# Fitting a helical minibinder to a Lactiplantibacillus prophage protein

How do you cover greasy side chains without stranding the polar groups beside them? Our target, a prophage protein from Lactiplantibacillus, poses that problem. Its strands and loops mix hydrocarbon with hydroxyls, amides and exposed backbone, which need new partners when water is displaced.

Here is the target: MSKLPQILYFWNEDNELDHSEFFMTDDELPNPLPGNATPVAPTNGLYEPITWDGTTWNGTDKDEWLAAHPVPVPEPSEQDKTNAALMLQIAQNKTAQDQFNAQAMLAIAAQNGGTN

And here is our starting minibinder, 76 residues long: SAEEEELERMIEEVEEALGEAVEEKKGEDPEEAIEELLELFQRRSPSVHKLAKSIGLTAPYYNLQQVFLEYASLLQ

Backbone model:
Amino acid sequence: MSKLPQILYFWNEDNELDHSEFFMTDDELPNPLPGNATPVAPTNGLYEPITWDGTTWNGTDKDEWLAAHPVPVPEPSEQDKTNAALMLQIAQNKTAQDQFNAQAMLAIAAQNGGTN
Amino acid sequence: SAEEEELERMIEEVEEALGEAVEEKKGEDPEEAIEELLELFQRRSPSVHKLAKSIGLTAPYYNLQQVFLEYASLLQ
Repeated sequence: MSKLPQILYFWNEDNELDHSEFFMTDDELPNPLPGNATPVAPTNGLYEPITWDGTTWNGTDKDEWLAAHPVPVPEPSEQDKTNAALMLQIAQNKTAQDQFNAQAMLAIAAQNGGTN
Repeated sequence: SAEEEELERMIEEVEEALGEAVEEKKGEDPEEAIEELLELFQRRSPSVHKLAKSIGLTAPYYNLQQVFLEYASLLQ
């Protein structure tokens, strides 16, 4: 029976997850294990910094991480710009149509009641 | 972000390559198949790790290592 590779996870001086290494057999693992390594994998979903507390990996909450890494206010997307231009064109066409209708009504009124 | 979306795309590509390789290697000698799968992973994963570290979001990379182990277990 072939053995699966094993993985050790290493932390730095601040107890933050730093890197990992693959080992093909138990005989290739350091013995004893390094004082800064564990075979315990971090769970998915942890945000940096990921820290070792002596028994488990702890991460930063996603909302806390995002607050520490703010995204600049983005430029409008090309679709947003296109939508705004379309809305402006619609408003301009409506204004032009209203002006044409008003002029037509004045012309009709002048024709019907146009006495000098 | 664009970098987070790129990371997810890179991870999906590695996962797909691992799955295809497992299907190709079924029926082969398990020890050789697992070693070859690991070589594939070690060729493909460093760029994933590099991007993940550069944006401070490394948990998906370590999860990808666990996915590799799951695929390798299918070859045992």

Every structure and outcome here comes from computation, and none has been confirmed by experiment. Each step mutates the best design so far, which we call the baseline.

## The rim and the outer surface

We begin with P60A, in binder helix 3, where the proline only grazes target N44. This mutation shifts predicted binding favorably and joins the baseline. Alanine makes the same faint contact, so the likely benefit lies within the binder, perhaps in a helix freed from proline's constraints.

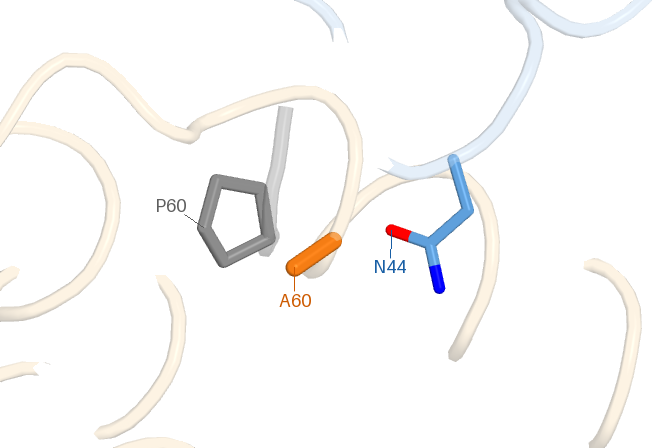
P60A beside target N44, with the old side chain gray, the new one orange and the target blue. Throughout, dashed lines are the polar contacts of just the one model drawn; the description keeps to bonds found in a majority of the models.

Next is E12D, in helix 1, where the glutamate has no lasting target contact. If we apply it, predicted binding stays flat, so we keep E12. Aspartate makes no steady contact either, and probably just preserves a surface charge.

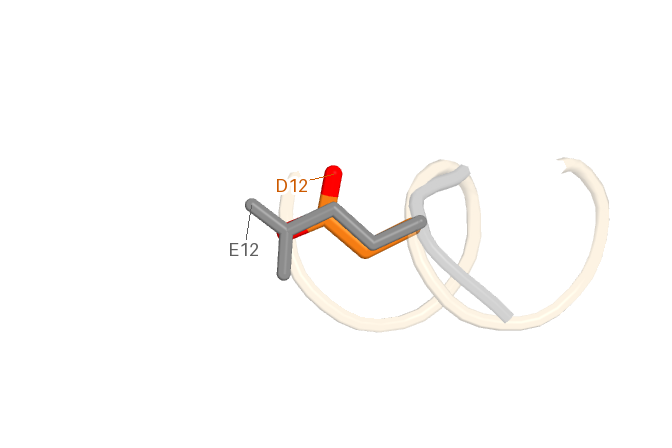
E12D, with no target residue near enough to draw.

## Over the target's strands

Now take Q66D. This helix 3 glutamine hydrogen-bonds to target Y9 and rests against target A41. For the mutant, modelled association is strongly disfavored, and Q66 stays. No reliable pose emerges, so we cannot read new contacts. Plausibly, aspartate is too short for the hydrogen bond and brings a charge that is costly to bury.

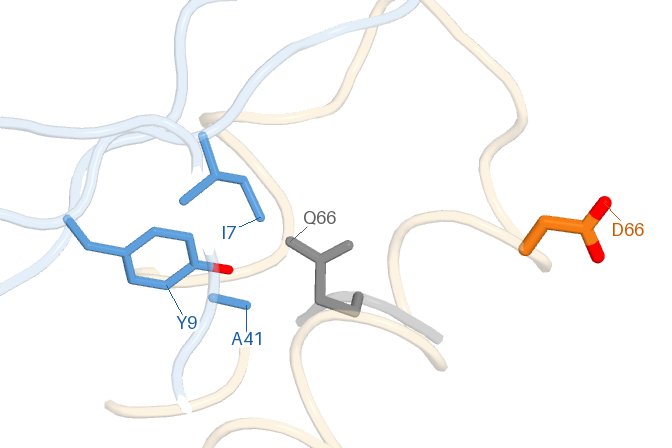
Q66D laid onto the earlier design's pose, with target I7, Y9 and A41.

F41N replaces a helix 2 ring that lies against target F22. It shifts predicted binding unfavorably, and we drop it. Asparagine hardly reaches F22, and binder Q65 loses its hydrogen bond to target S20, although binder Y62 and L69 pick up target H19 and Q6. A small amide seems a poor neighbor for this hydrophobic patch.

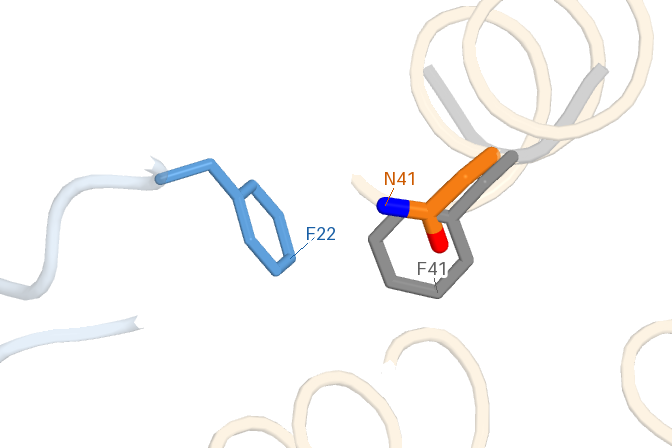
F41N near target F22, with the old binder laid onto the new pose.

## A charged edge

With E4I, we change a helix 1 glutamate that hydrogen-bonds to target Y47 and forms a salt bridge with target K62. If we make it, expected binding holds level, and the baseline stands. Isoleucine gives up both interactions and merely brushes Y47. Perhaps competition from water makes those polar contacts worth little.

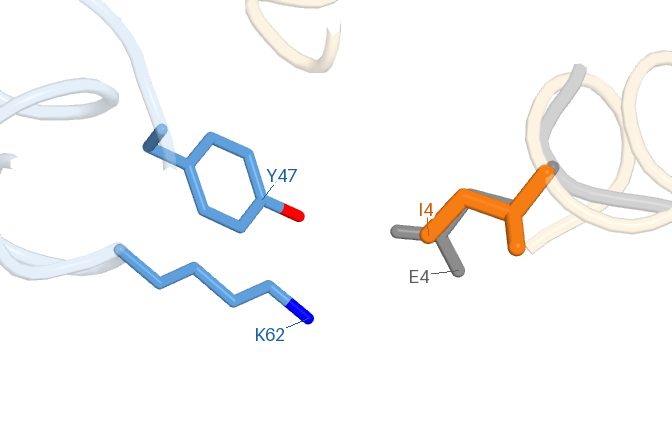
E4I with target Y47 and K62.

## The hydrophobic patch

Consider L38A/L69I. L38, in helix 2, sits against target F22 and M24, while L69, in helix 3, covers target P5 and I7. For this binder, predicted association is heavily disfavored, so both leucines stay. I69 keeps its partners, but A38 leaves F22 and scarcely meets M24. Lost packing is a reasonable suspect, though we cannot separate the two mutations.

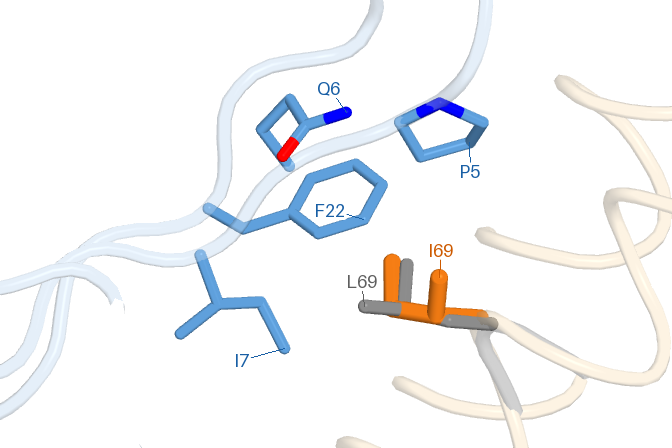
L69I among target P5, Q6, I7 and F22.

F41M again replaces the binder ring beside target F22. It leaves computed binding where it was, and we retain F41. Methionine has no steady target contact, while binder Y62 gains target H19. Since methionine is tolerated and asparagine is not, hydrophobic bulk may matter more here than direct contact with F22.

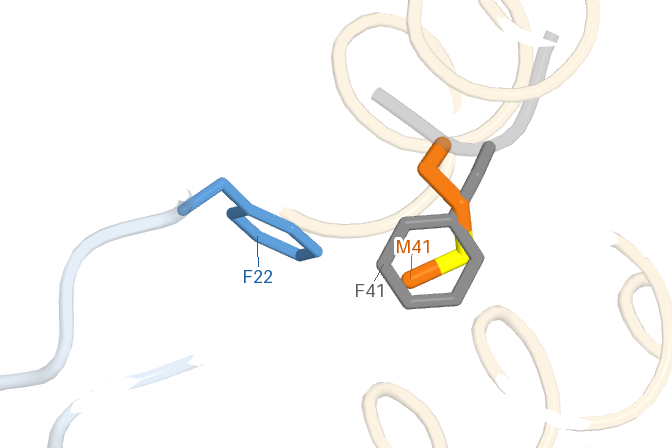
F41M beside target F22.

## Along the target's loop

L57M alters the binder loop before helix 3, where leucine leans on target G45 and Y47. If we introduce it, predicted binding is essentially unchanged, and L57 remains. Methionine holds only Y47, and binder S73 slips off target L4. Covering the tyrosine may be enough for a flexible chain.

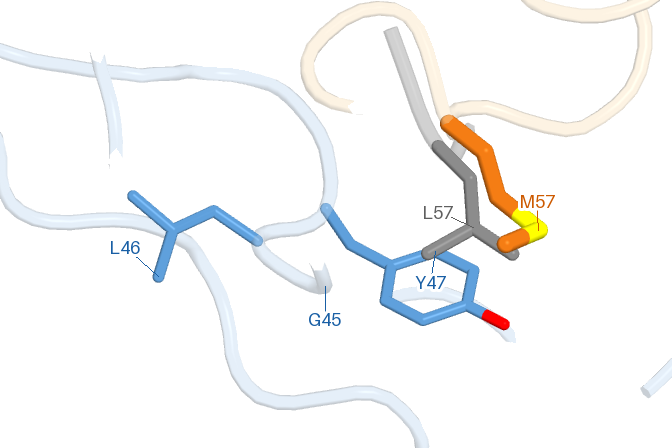
L57M with target G45, L46 and Y47.

Now comes A60T/N63L, in helix 3. A60 skims target N44, while N63 packs against N44 and hydrogen-bonds to the backbone of target P42. Modelled association is strongly disfavored, and we discard the pair. T60 gains a hydrogen bond to N44, and L63 keeps the packing but cannot bond to P42. Leucine may strand a backbone polar group, or branched threonine may strain the helix.

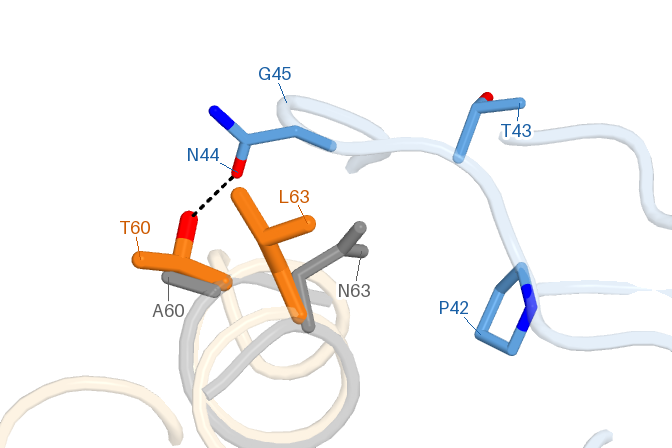
A60T/N63L facing target P42, T43, N44 and G45.

In L57Q/A59S, we change the leucine on target G45 and Y47, plus a helix 3 alanine touching target N44 and L46. Together they leave predicted binding about level, so neither is adopted at this step. Yet Q57 both packs against and hydrogen-bonds to Y47, and S59 keeps alanine's contacts while bonding to the backbone of target G45 and L46. New hydrogen bonds may only repay the cost of shedding water.

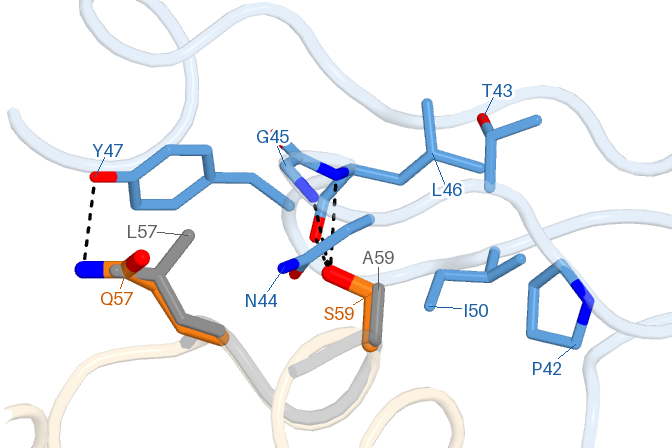
L57Q/A59S along the target loop, including N44, G45, L46 and Y47.

## Helix 2 and the start of helix 3

L38F takes us back to the leucine on target F22 and M24. If we apply it, predicted binding goes up, and F38 enters the baseline. Its partners are the same, so the larger aromatic ring probably fills the space better. That would also fit the poor showing of the pair containing L38A.

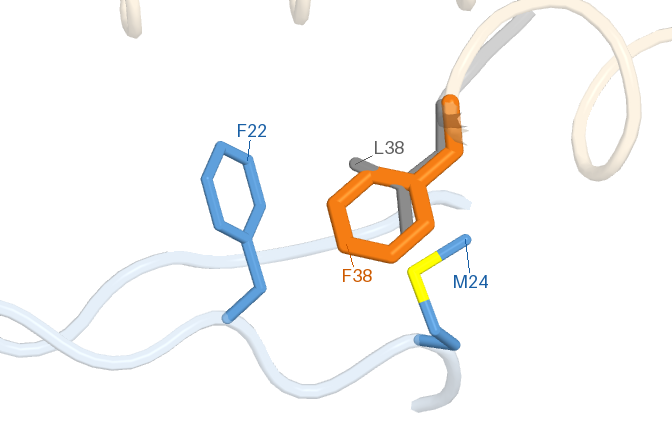
L38F against target F22 and M24.

Then we have L51Y/A59S. L51, in helix 2, has no persistent target contact, and A59 touches target N44 and L46. Computed association is favored over the baseline, and both mutations go forward. Y51 still makes no steady contact, S59 again adds backbone hydrogen bonds to target G45 and L46, and binder Q65 loses its packing against target I7. It is tempting to credit serine, but its earlier pairing was neutral, and neither step isolates it.

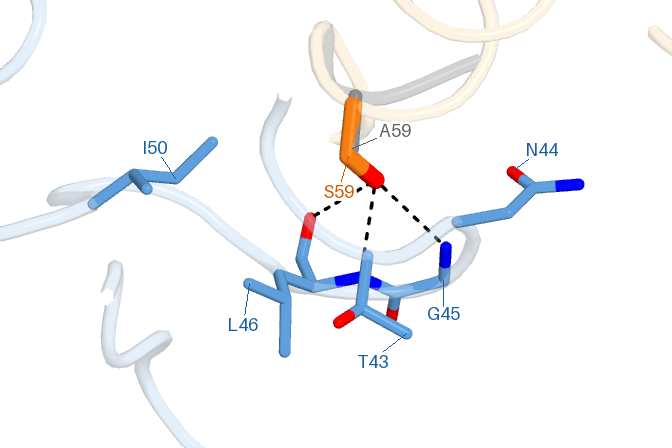
A59S with target T43, N44, G45, L46 and I50.

A60E replaces the alanine that lightly touches target N44. It leaves expected binding where it was, so A60 stays. Glutamate packs against N44 and hydrogen-bonds to it and to the backbone of target G45. Binder N63 gains a bond to the backbone of target P42, while binder S59 loses its packing on N44. These gains may be offset by that loss and by partly burying a charge.

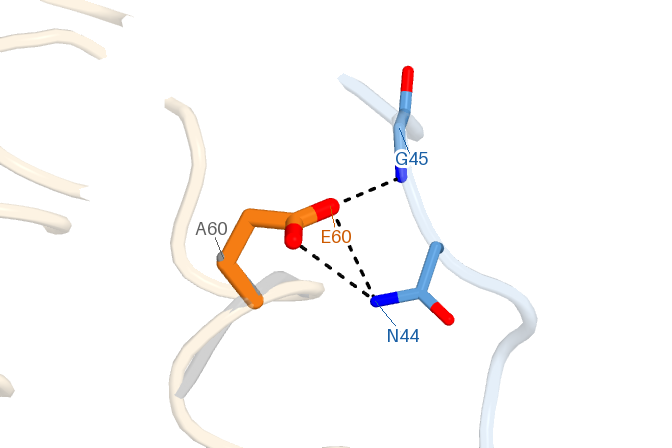
A60E beside target N44 and G45.

## The center and its flanks

In F41R/Y62M, we replace two binder rings: F41 on target F22, and Y62, in helix 3, among target Y9, L17, S20 and P42. If we do, predicted binding falls sharply, and both rings stay. The new residues keep those partners, and binder L69 and Q76 gain target Q6 and S2. However, binder I34 and S59 lose their packing on target P5 and N44, and binder K53 loses a salt bridge to target E48. Charge beside the hydrophobic patch or a missing central ring could each unsettle the fit.

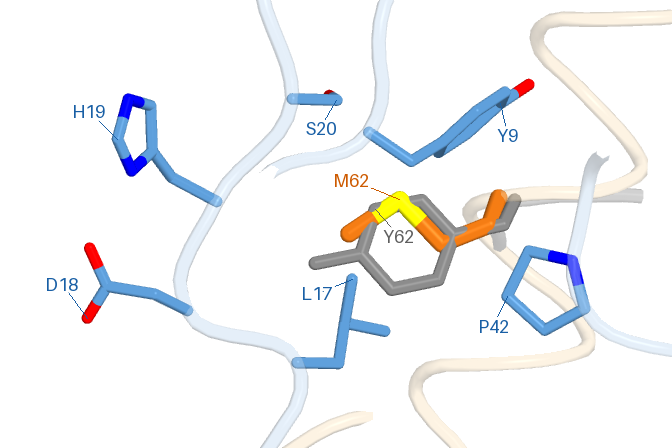
Y62M among target Y9, L17, D18, H19, S20 and P42.

L57I swaps the loop leucine on target G45 and Y47 for its isomer. Modelled association is disfavored, so we keep leucine. Isoleucine touches the same residues, and the contacts don't explain the result. Branching next to the backbone, which leucine, methionine and glutamine all lack, may suit this loop poorly.

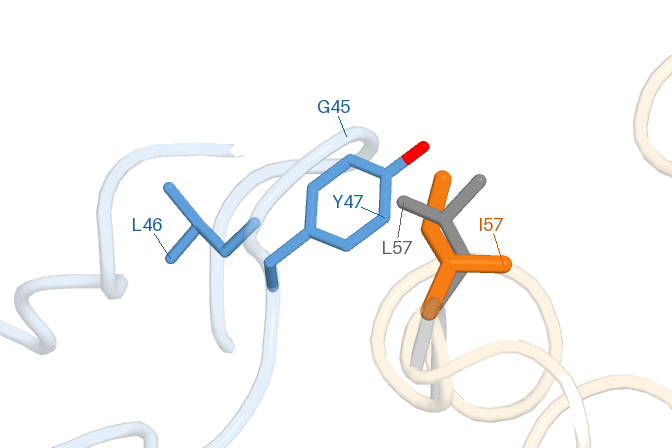
L57I with target G45, L46 and Y47.

L69H/A72M lies farther along helix 3, where L69 covers target P5 and I7 and A72 just reaches target L4. The pair shifts predicted binding unfavorably and is set aside. H69 trades its packing for a hydrogen bond to the P5 backbone, M72 settles on P5, and binder S73 loses L4. Lost hydrophobic cover may be responsible, but either mutation could contribute.

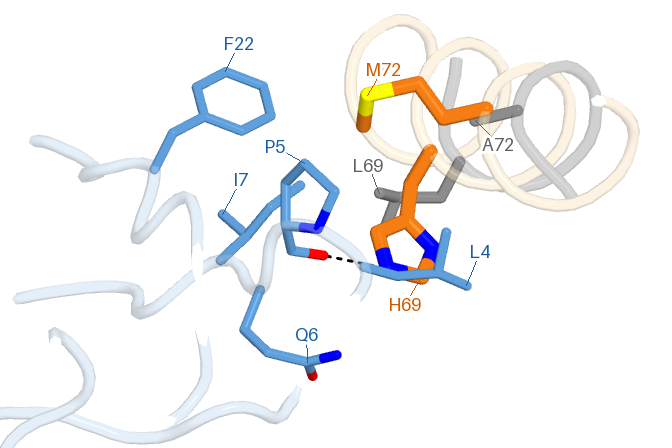
L69H/A72M near target L4, P5, Q6, I7 and F22.

## What this target wants

Our best design carries L38F/L51Y/A59S/P60A. Its interface is confidently modelled, and its predicted binding is far better than the starting design's.

Its sequence is: SAEEEELERMIEEVEEALGEAVEEKKGEDPEEAIEELFELFQRRSPSVHKYAKSIGLTSAYYNLQQVFLEYASLLQ

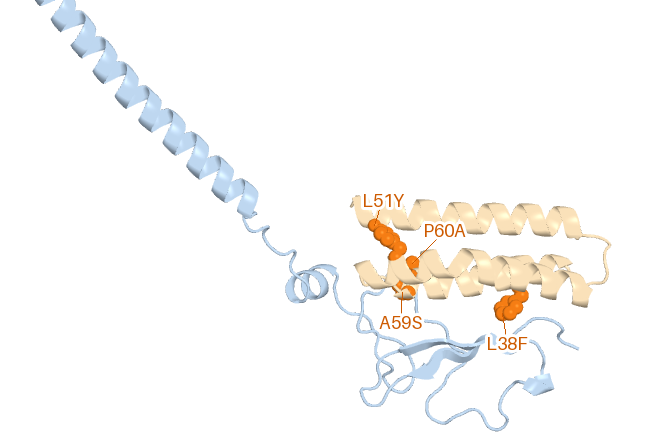
The final complex, with the target pale blue, the binder pale orange and side chains changed from the start as orange spheres.

The predictions favor hydrophobic cover for target F22 and M24, with phenylalanine at binder position 38 and a large nonpolar residue, phenylalanine or methionine, at 41. On helix 3, they favor Q66 as a neutral hydrogen-bond partner for target Y9. They also support keeping aromatic Y62, polar N63 and aliphatic L69 on the binder, though that evidence comes from paired mutations.

Beside the target loop, they favor leucine or methionine at binder position 57, alanine over proline at 60, and a small backbone-bonding serine at 59 when accompanied by Y51. They argue against aspartate at 66, asparagine at 41 and isoleucine at 57, and they caution us that extra hydrogen bonds at the rim need not improve predicted binding.